# Side-chain swaps in a minibinder against a bacterial DUF2442 domain-containing protein

The target is a bacterial DUF2442 domain-containing protein.

Target sequence: MSILISKSNNAVSLSFENYKMEIVFEDSRELSIPLEWFPKLRNATENELNNWRFIGDGEGVHWKDLDEDILIENLLN

Starting binder: LSEEIRRTIRAIRNASLTELRVILRILMAEAEKYRRDEAYAGDYEELMDSIRITRLKIAREIRELAAQ

Every verdict on binding comes from a prediction of the interface, so structures and outcomes alike are computed rather than measured.

## The middle of the binder's third helix

Binder R52 lies against target I55 and H62, near the like-charged target R53, and binder I53 touches target I55, G56 and E59. Would you keep the R52D and I53V variant or drop it?

Drop it; predicted binding suffers, and the start remains the incumbent, the best design so far. In an altered pose, binder D52 forms a salt bridge with target R53 and touches target I55, but binder V53 has no lasting contact. The new charge pair may not repay the lost packing.

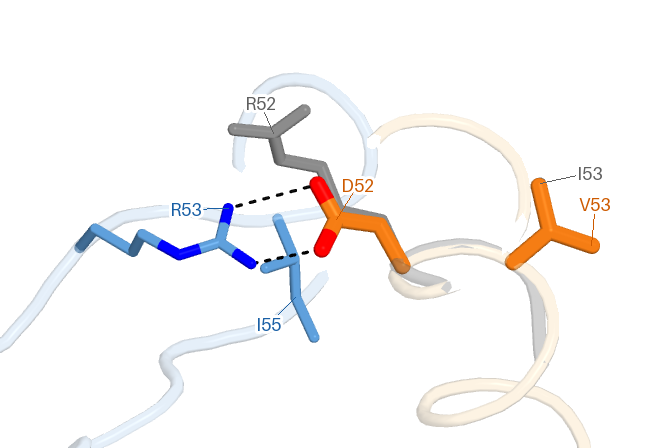
R52D and I53V near target R53 and I55, with the old binder laid onto the new pose, old side chains gray, new ones orange and target residues blue. Here and below, any dashes link polar atoms that lie close in one sampled model; the discussion ignores those that don't recur across predictions.

Binder L56 rests on target D69, I70 and L71, a helical turn from binder I53. Can I53Q with L56V be regarded as beneficial?

No, the pair is predicted to be very detrimental. The binder has no reliable placement, possibly because a polar glutamine and a shorter valine together thin out its hydrophobic face.

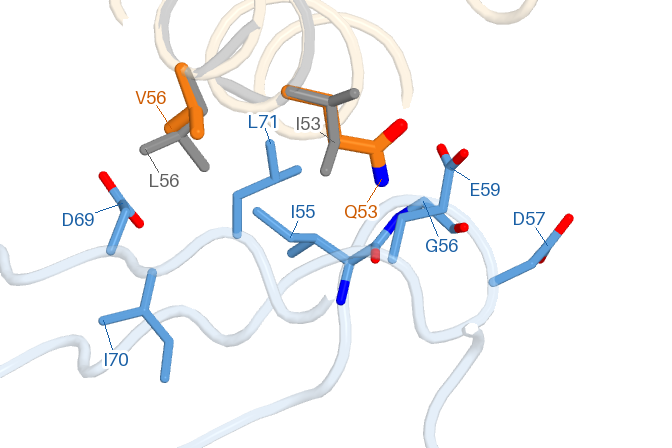
I53Q and L56V laid onto the earlier pose, by target I55, E59, D69, I70 and L71.

True or false: at those same two packing positions, I53V with L56Y is predicted to favor binding?

False; the modelling strongly disfavors it and finds no convincing pose. Valine may reach too little of the target, while tyrosine may be too bulky for the leucine's place.

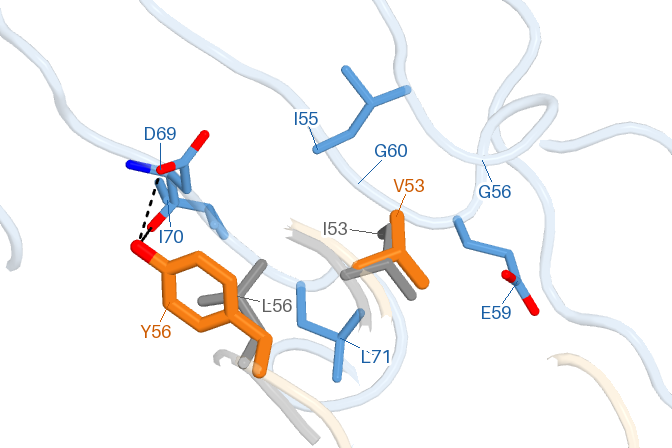
L56Y and I53V beside target I55, E59, D69, I70 and L71.

## Around target R53 and I55, and along the helix

Binder E45 forms a salt bridge with target R53, and binder R52 leans on target I55 and H62. What is the expected outcome of E45D with R52Q?

Binding is predicted to be impaired relative to the incumbent, and the pose is uncertain. Aspartate keeps the charge but shortens the reach, which could outweigh any relief from removing the arginine's repulsion.

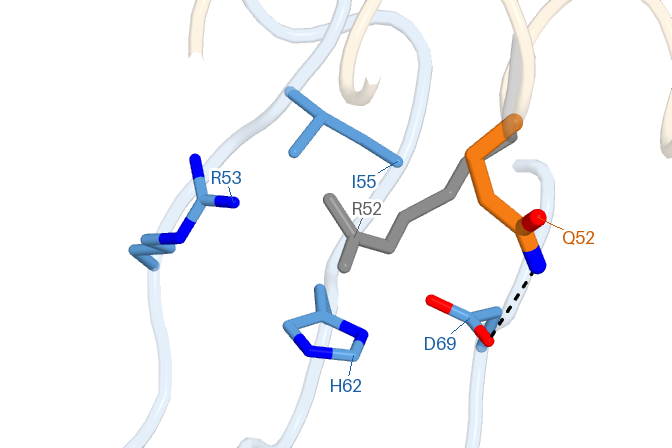
R52Q among target R53, I55, H62 and D69.

Binder R13, in the first helix, grazes target E59, while binder D49 pairs with target R53 and touches target I55. Is R13Y with D49Y predicted to bind less well than the incumbent?

Yes, much weaker binding is predicted. No dependable pose emerges. Replacing a small salt-bridging acid with a large ring is a plausible cause, though R13Y may contribute.

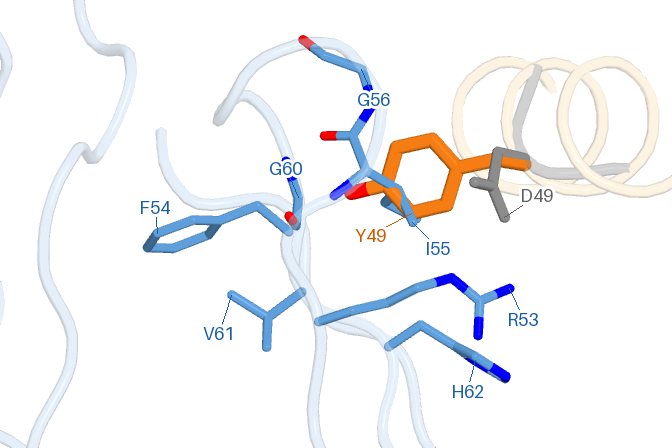
D49Y laid onto the earlier pose, near target R53, I55 and H62.

Binder R63 only brushes target N74. Would you keep a variant combining R63H with D49S, at the acid facing target R53?

Drop it; computed binding suffers. Binder S49 still touches target I55 but offers target R53 a hydrogen bond in place of a salt bridge, and binder H63 holds no stable contact. A neutral hydroxyl is probably a poorer partner for that arginine.

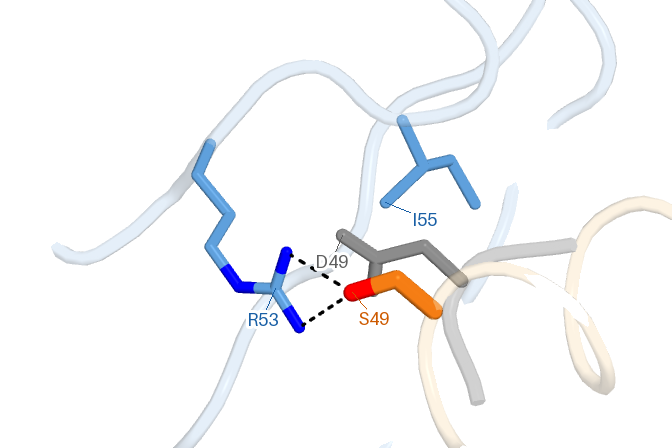
D49S next to target R53 and I55.

Binder I53 and L56 cover target I55 and L71, respectively. Can I53R with L56Q be considered helpful?

No, it is predicted to be highly detrimental. The variant cannot be placed with confidence, and charged or polar ends presumably suit these hydrophobic target side chains poorly.

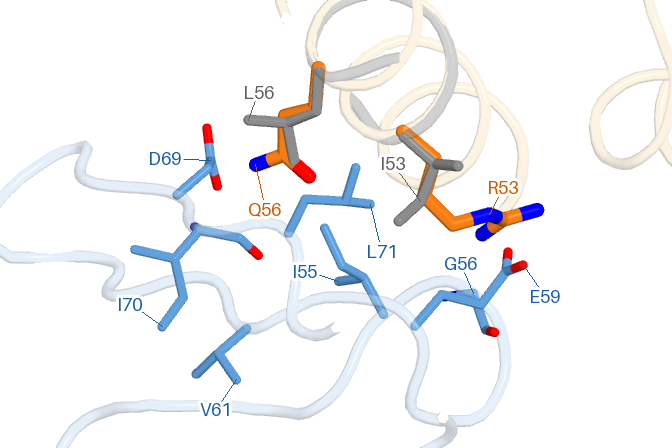
I53R and L56Q laid onto the earlier pose, by target I55, E59, D69 and L71.

True or false: D49F with R63T, replacing the binder's acid at target R53 and its light touch on target N74, is expected to favor binding?

False; predicted binding falls sharply, with no trustworthy pose. Both variants with a ring at binder position 49 fare worse than the serine variant, suggesting that bulk adds to the cost of losing the charge, although each carries a second swap.

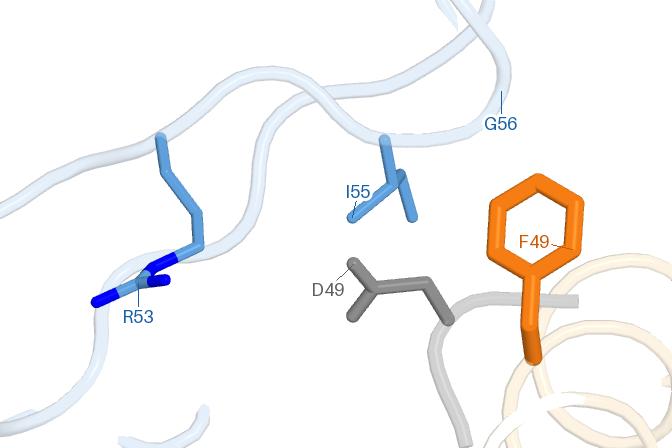
D49F beside target R53, I55 and G56.

## The periphery and the side facing target E59 and E73

Binder R36, in a loop, and binder E61, in the third helix, have no consistent contact with the target. What outcome is expected from R36G with E61A?

Binding is predicted to improve, and this variant becomes the incumbent. Neither new residue engages the target, but binder R63 gains a hydrogen bond to target N74. The effect seems indirect, perhaps through loop flexibility or helix stability, and cannot be assigned to either swap.

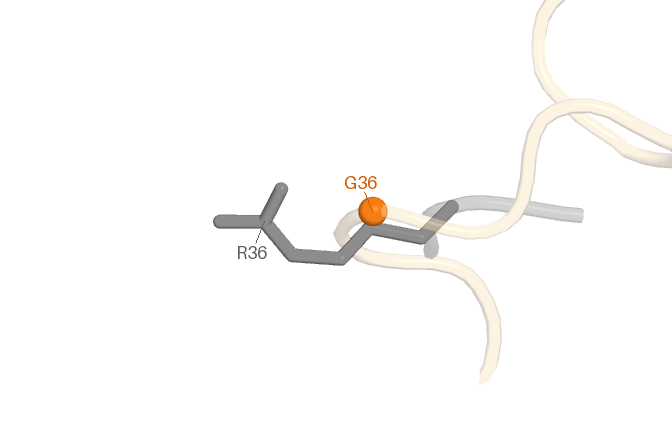
R36G, with no target residue close enough to be drawn.

In the new incumbent, binder R60 lies across target L71 and E73, with a salt bridge to E73 and a hydrogen bond to target N74. Would the R60L variant be expected to bind less well?

Yes, weaker binding is predicted. Leucine preserves the packing but loses both polar links. Binder K57 picks up a salt bridge to target E73, apparently without making up the difference.

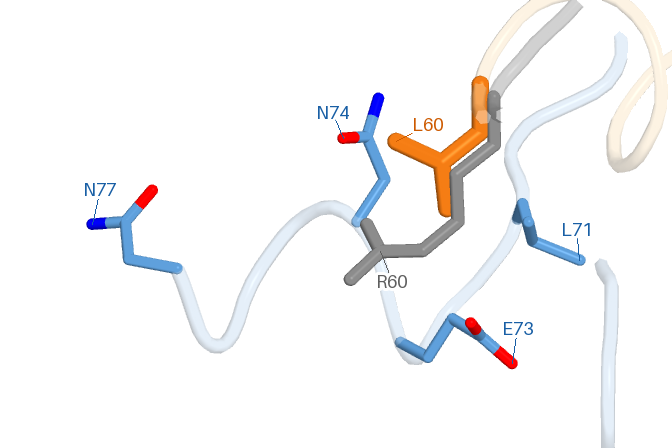
R60L facing target L71, E73, N74 and N77.

Binder K57 pairs with target E59 and rests against target L71. Would you keep K57L or drop it?

Drop it; modelled binding suffers. Binder L57 only skims target L71, and binder R60 no longer packs against target E73. Lysine seems to supply both the reach and the charge this acidic area calls for.

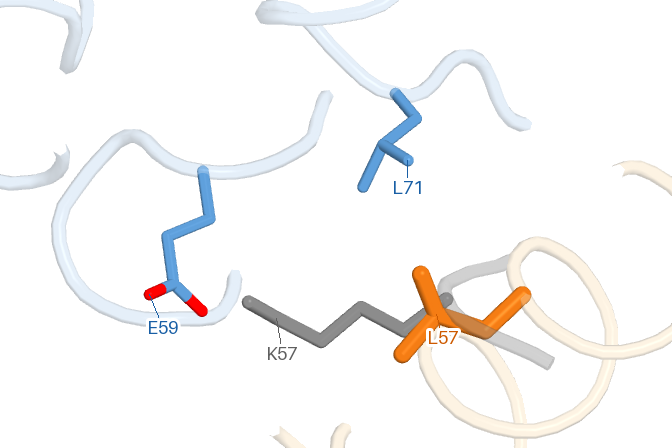
K57L near target E59 and L71.

Binder I53 now touches target I55, E59 and L71. Can I53L be regarded as beneficial?

Yes, it is predicted to be beneficial, and it joins R36G and E61A in the incumbent. Binder L53 packs only against target E59, so the contacts do not explain the gain. Leucine may sit more comfortably in a helix while keeping the same hydrophobic bulk.

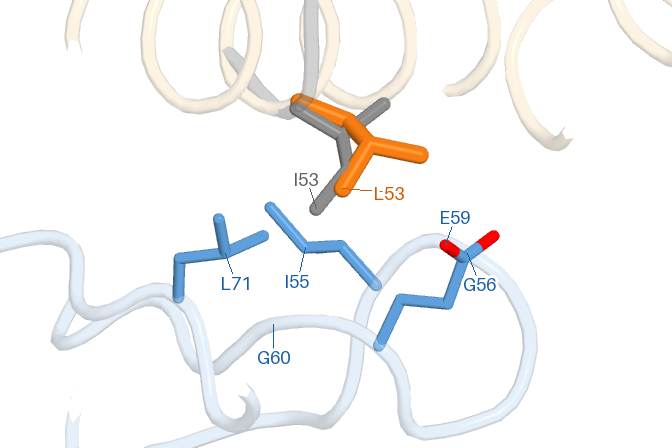
I53L with target I55, G56, E59, G60 and L71.

## Along target D69 to N74

Binder R52 now lies against target H62 and D69, and binder L56 against target D69, I70 and L71. True or false: R52Q with L56R is predicted to favor binding?

False; it is expected to disfavor binding heavily. No credible pose is found. Even with target D69 nearby, arginine may be too long and polar for the leucine's site, and R52Q may give up useful packing.

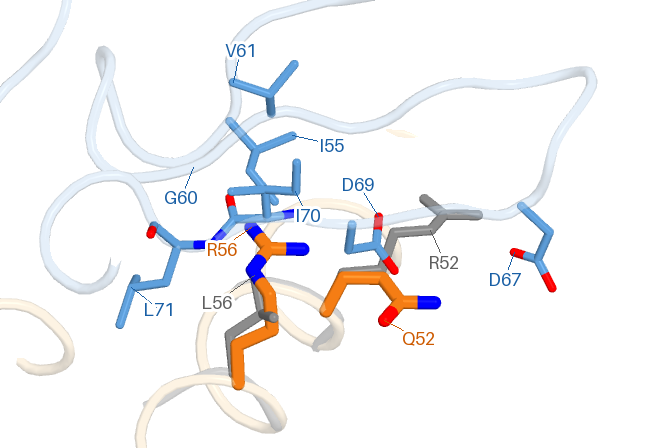
L56R and R52Q laid onto the earlier pose, near target I55, D67, D69, I70 and L71.

Binder L56 and R60 both touch target L71, and R60 also bonds to target E73 and N74. What should be expected of L56M with R60H?

Binding is expected to be impaired. Binder M56 meets the same residues as leucine, while binder H60 keeps the packing and hydrogen-bonds to target E73 and N74. The missing salt bridge is a reasonable suspect, as with R60L, though methionine's flexibility could also cost something.

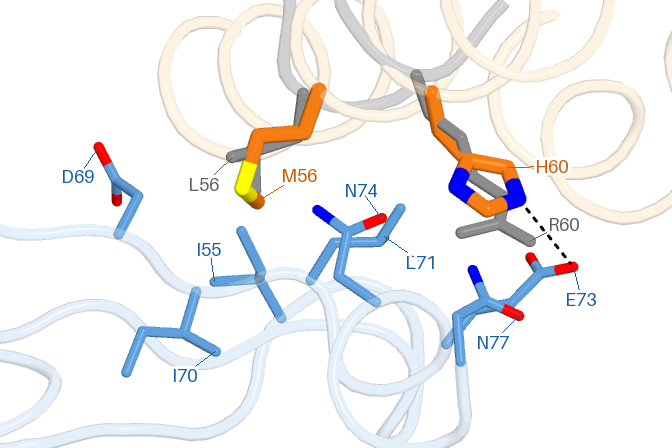
R60H and L56M along target D69, I70, L71, E73 and N74.

Binder L56 spans target D69 to L71, and binder R63 hydrogen-bonds to target N74. Would one anticipate a drop in predicted binding from L56V with R63N?

Yes, poorer binding is predicted. Binder V56 loses touch with target I70 and binder N63 has no persistent contact, although binder L53 gains packing against target I55. Both replacements may simply be too short.

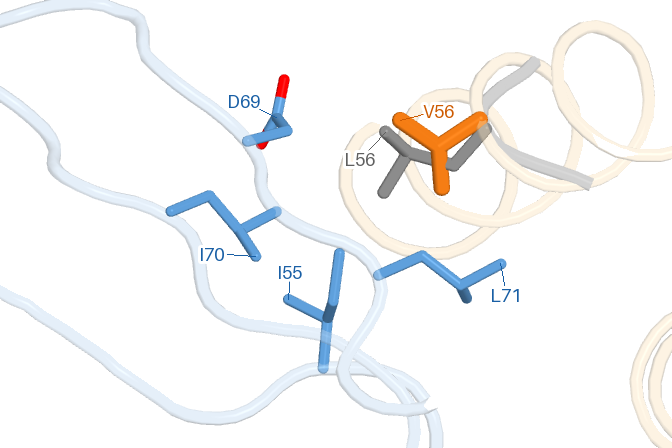
L56V beside target I55, D69, I70 and L71.

Binder K57 and R63 make polar links to target E59 and N74, respectively. Would you keep K57E with R63H?

Drop it; predicted binding suffers badly. Binder E57 still touches target L71, but both polar links are gone. Placing an acid near target E59 probably turns attraction into repulsion, though the effect of R63H cannot be separated out.

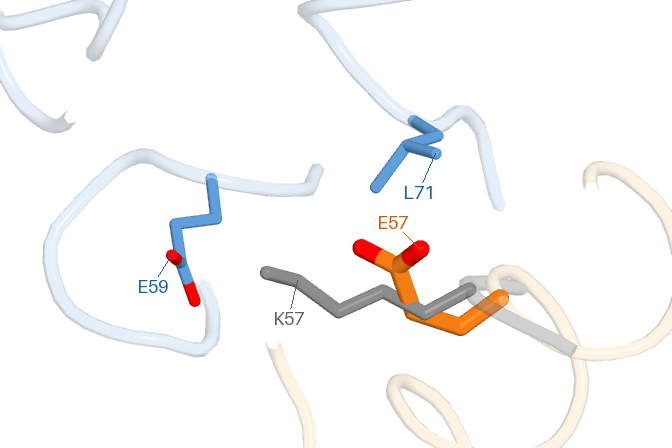
K57E next to target E59 and L71.

## The interface as a whole

The best design carries R36G, I53L and E61A. It is predicted to bind far better than the start, with a confidently modelled interface.

Its sequence: LSEEIRRTIRAIRNASLTELRVILRILMAEAEKYRGDEAYAGDYEELMDSIRLTRLKIARAIRELAAQ

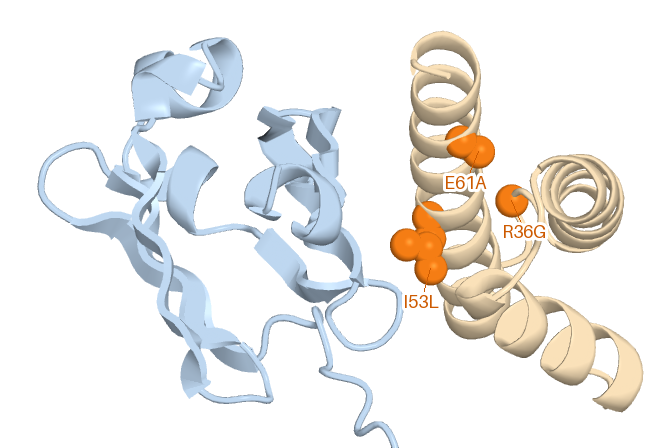
The whole final complex, with the target pale blue, the binder pale orange and side chains that differ from the start as orange spheres.

The predictions favor a third helix with a hydrophobic middle and matched charges on either side. In the middle, leucine does best at binder positions 53 and 56, the latter lying on target D69, I70 and L71. On one side, binder acids E45 and D49 pair with target R53, while binder R52 packs against target H62 and D69. On the other, long basic side chains are preferred: binder K57 for target E59, binder R60 for target E73 and N74, and binder R63 for target N74. From the first helix, binder R13 adds links to target N10 and E59.

Single swaps support the choices at binder positions 53, 57 and 60, while the rest depend on paired swaps and modelled contacts. The predictions disfavor rings at binder position 49, smaller or polar residues at 53 and 56, tyrosine at 56, and loss of the positive charge at 57 or 60. They also favor keeping binder G36 and A61 together, although neither makes steady contact with the target.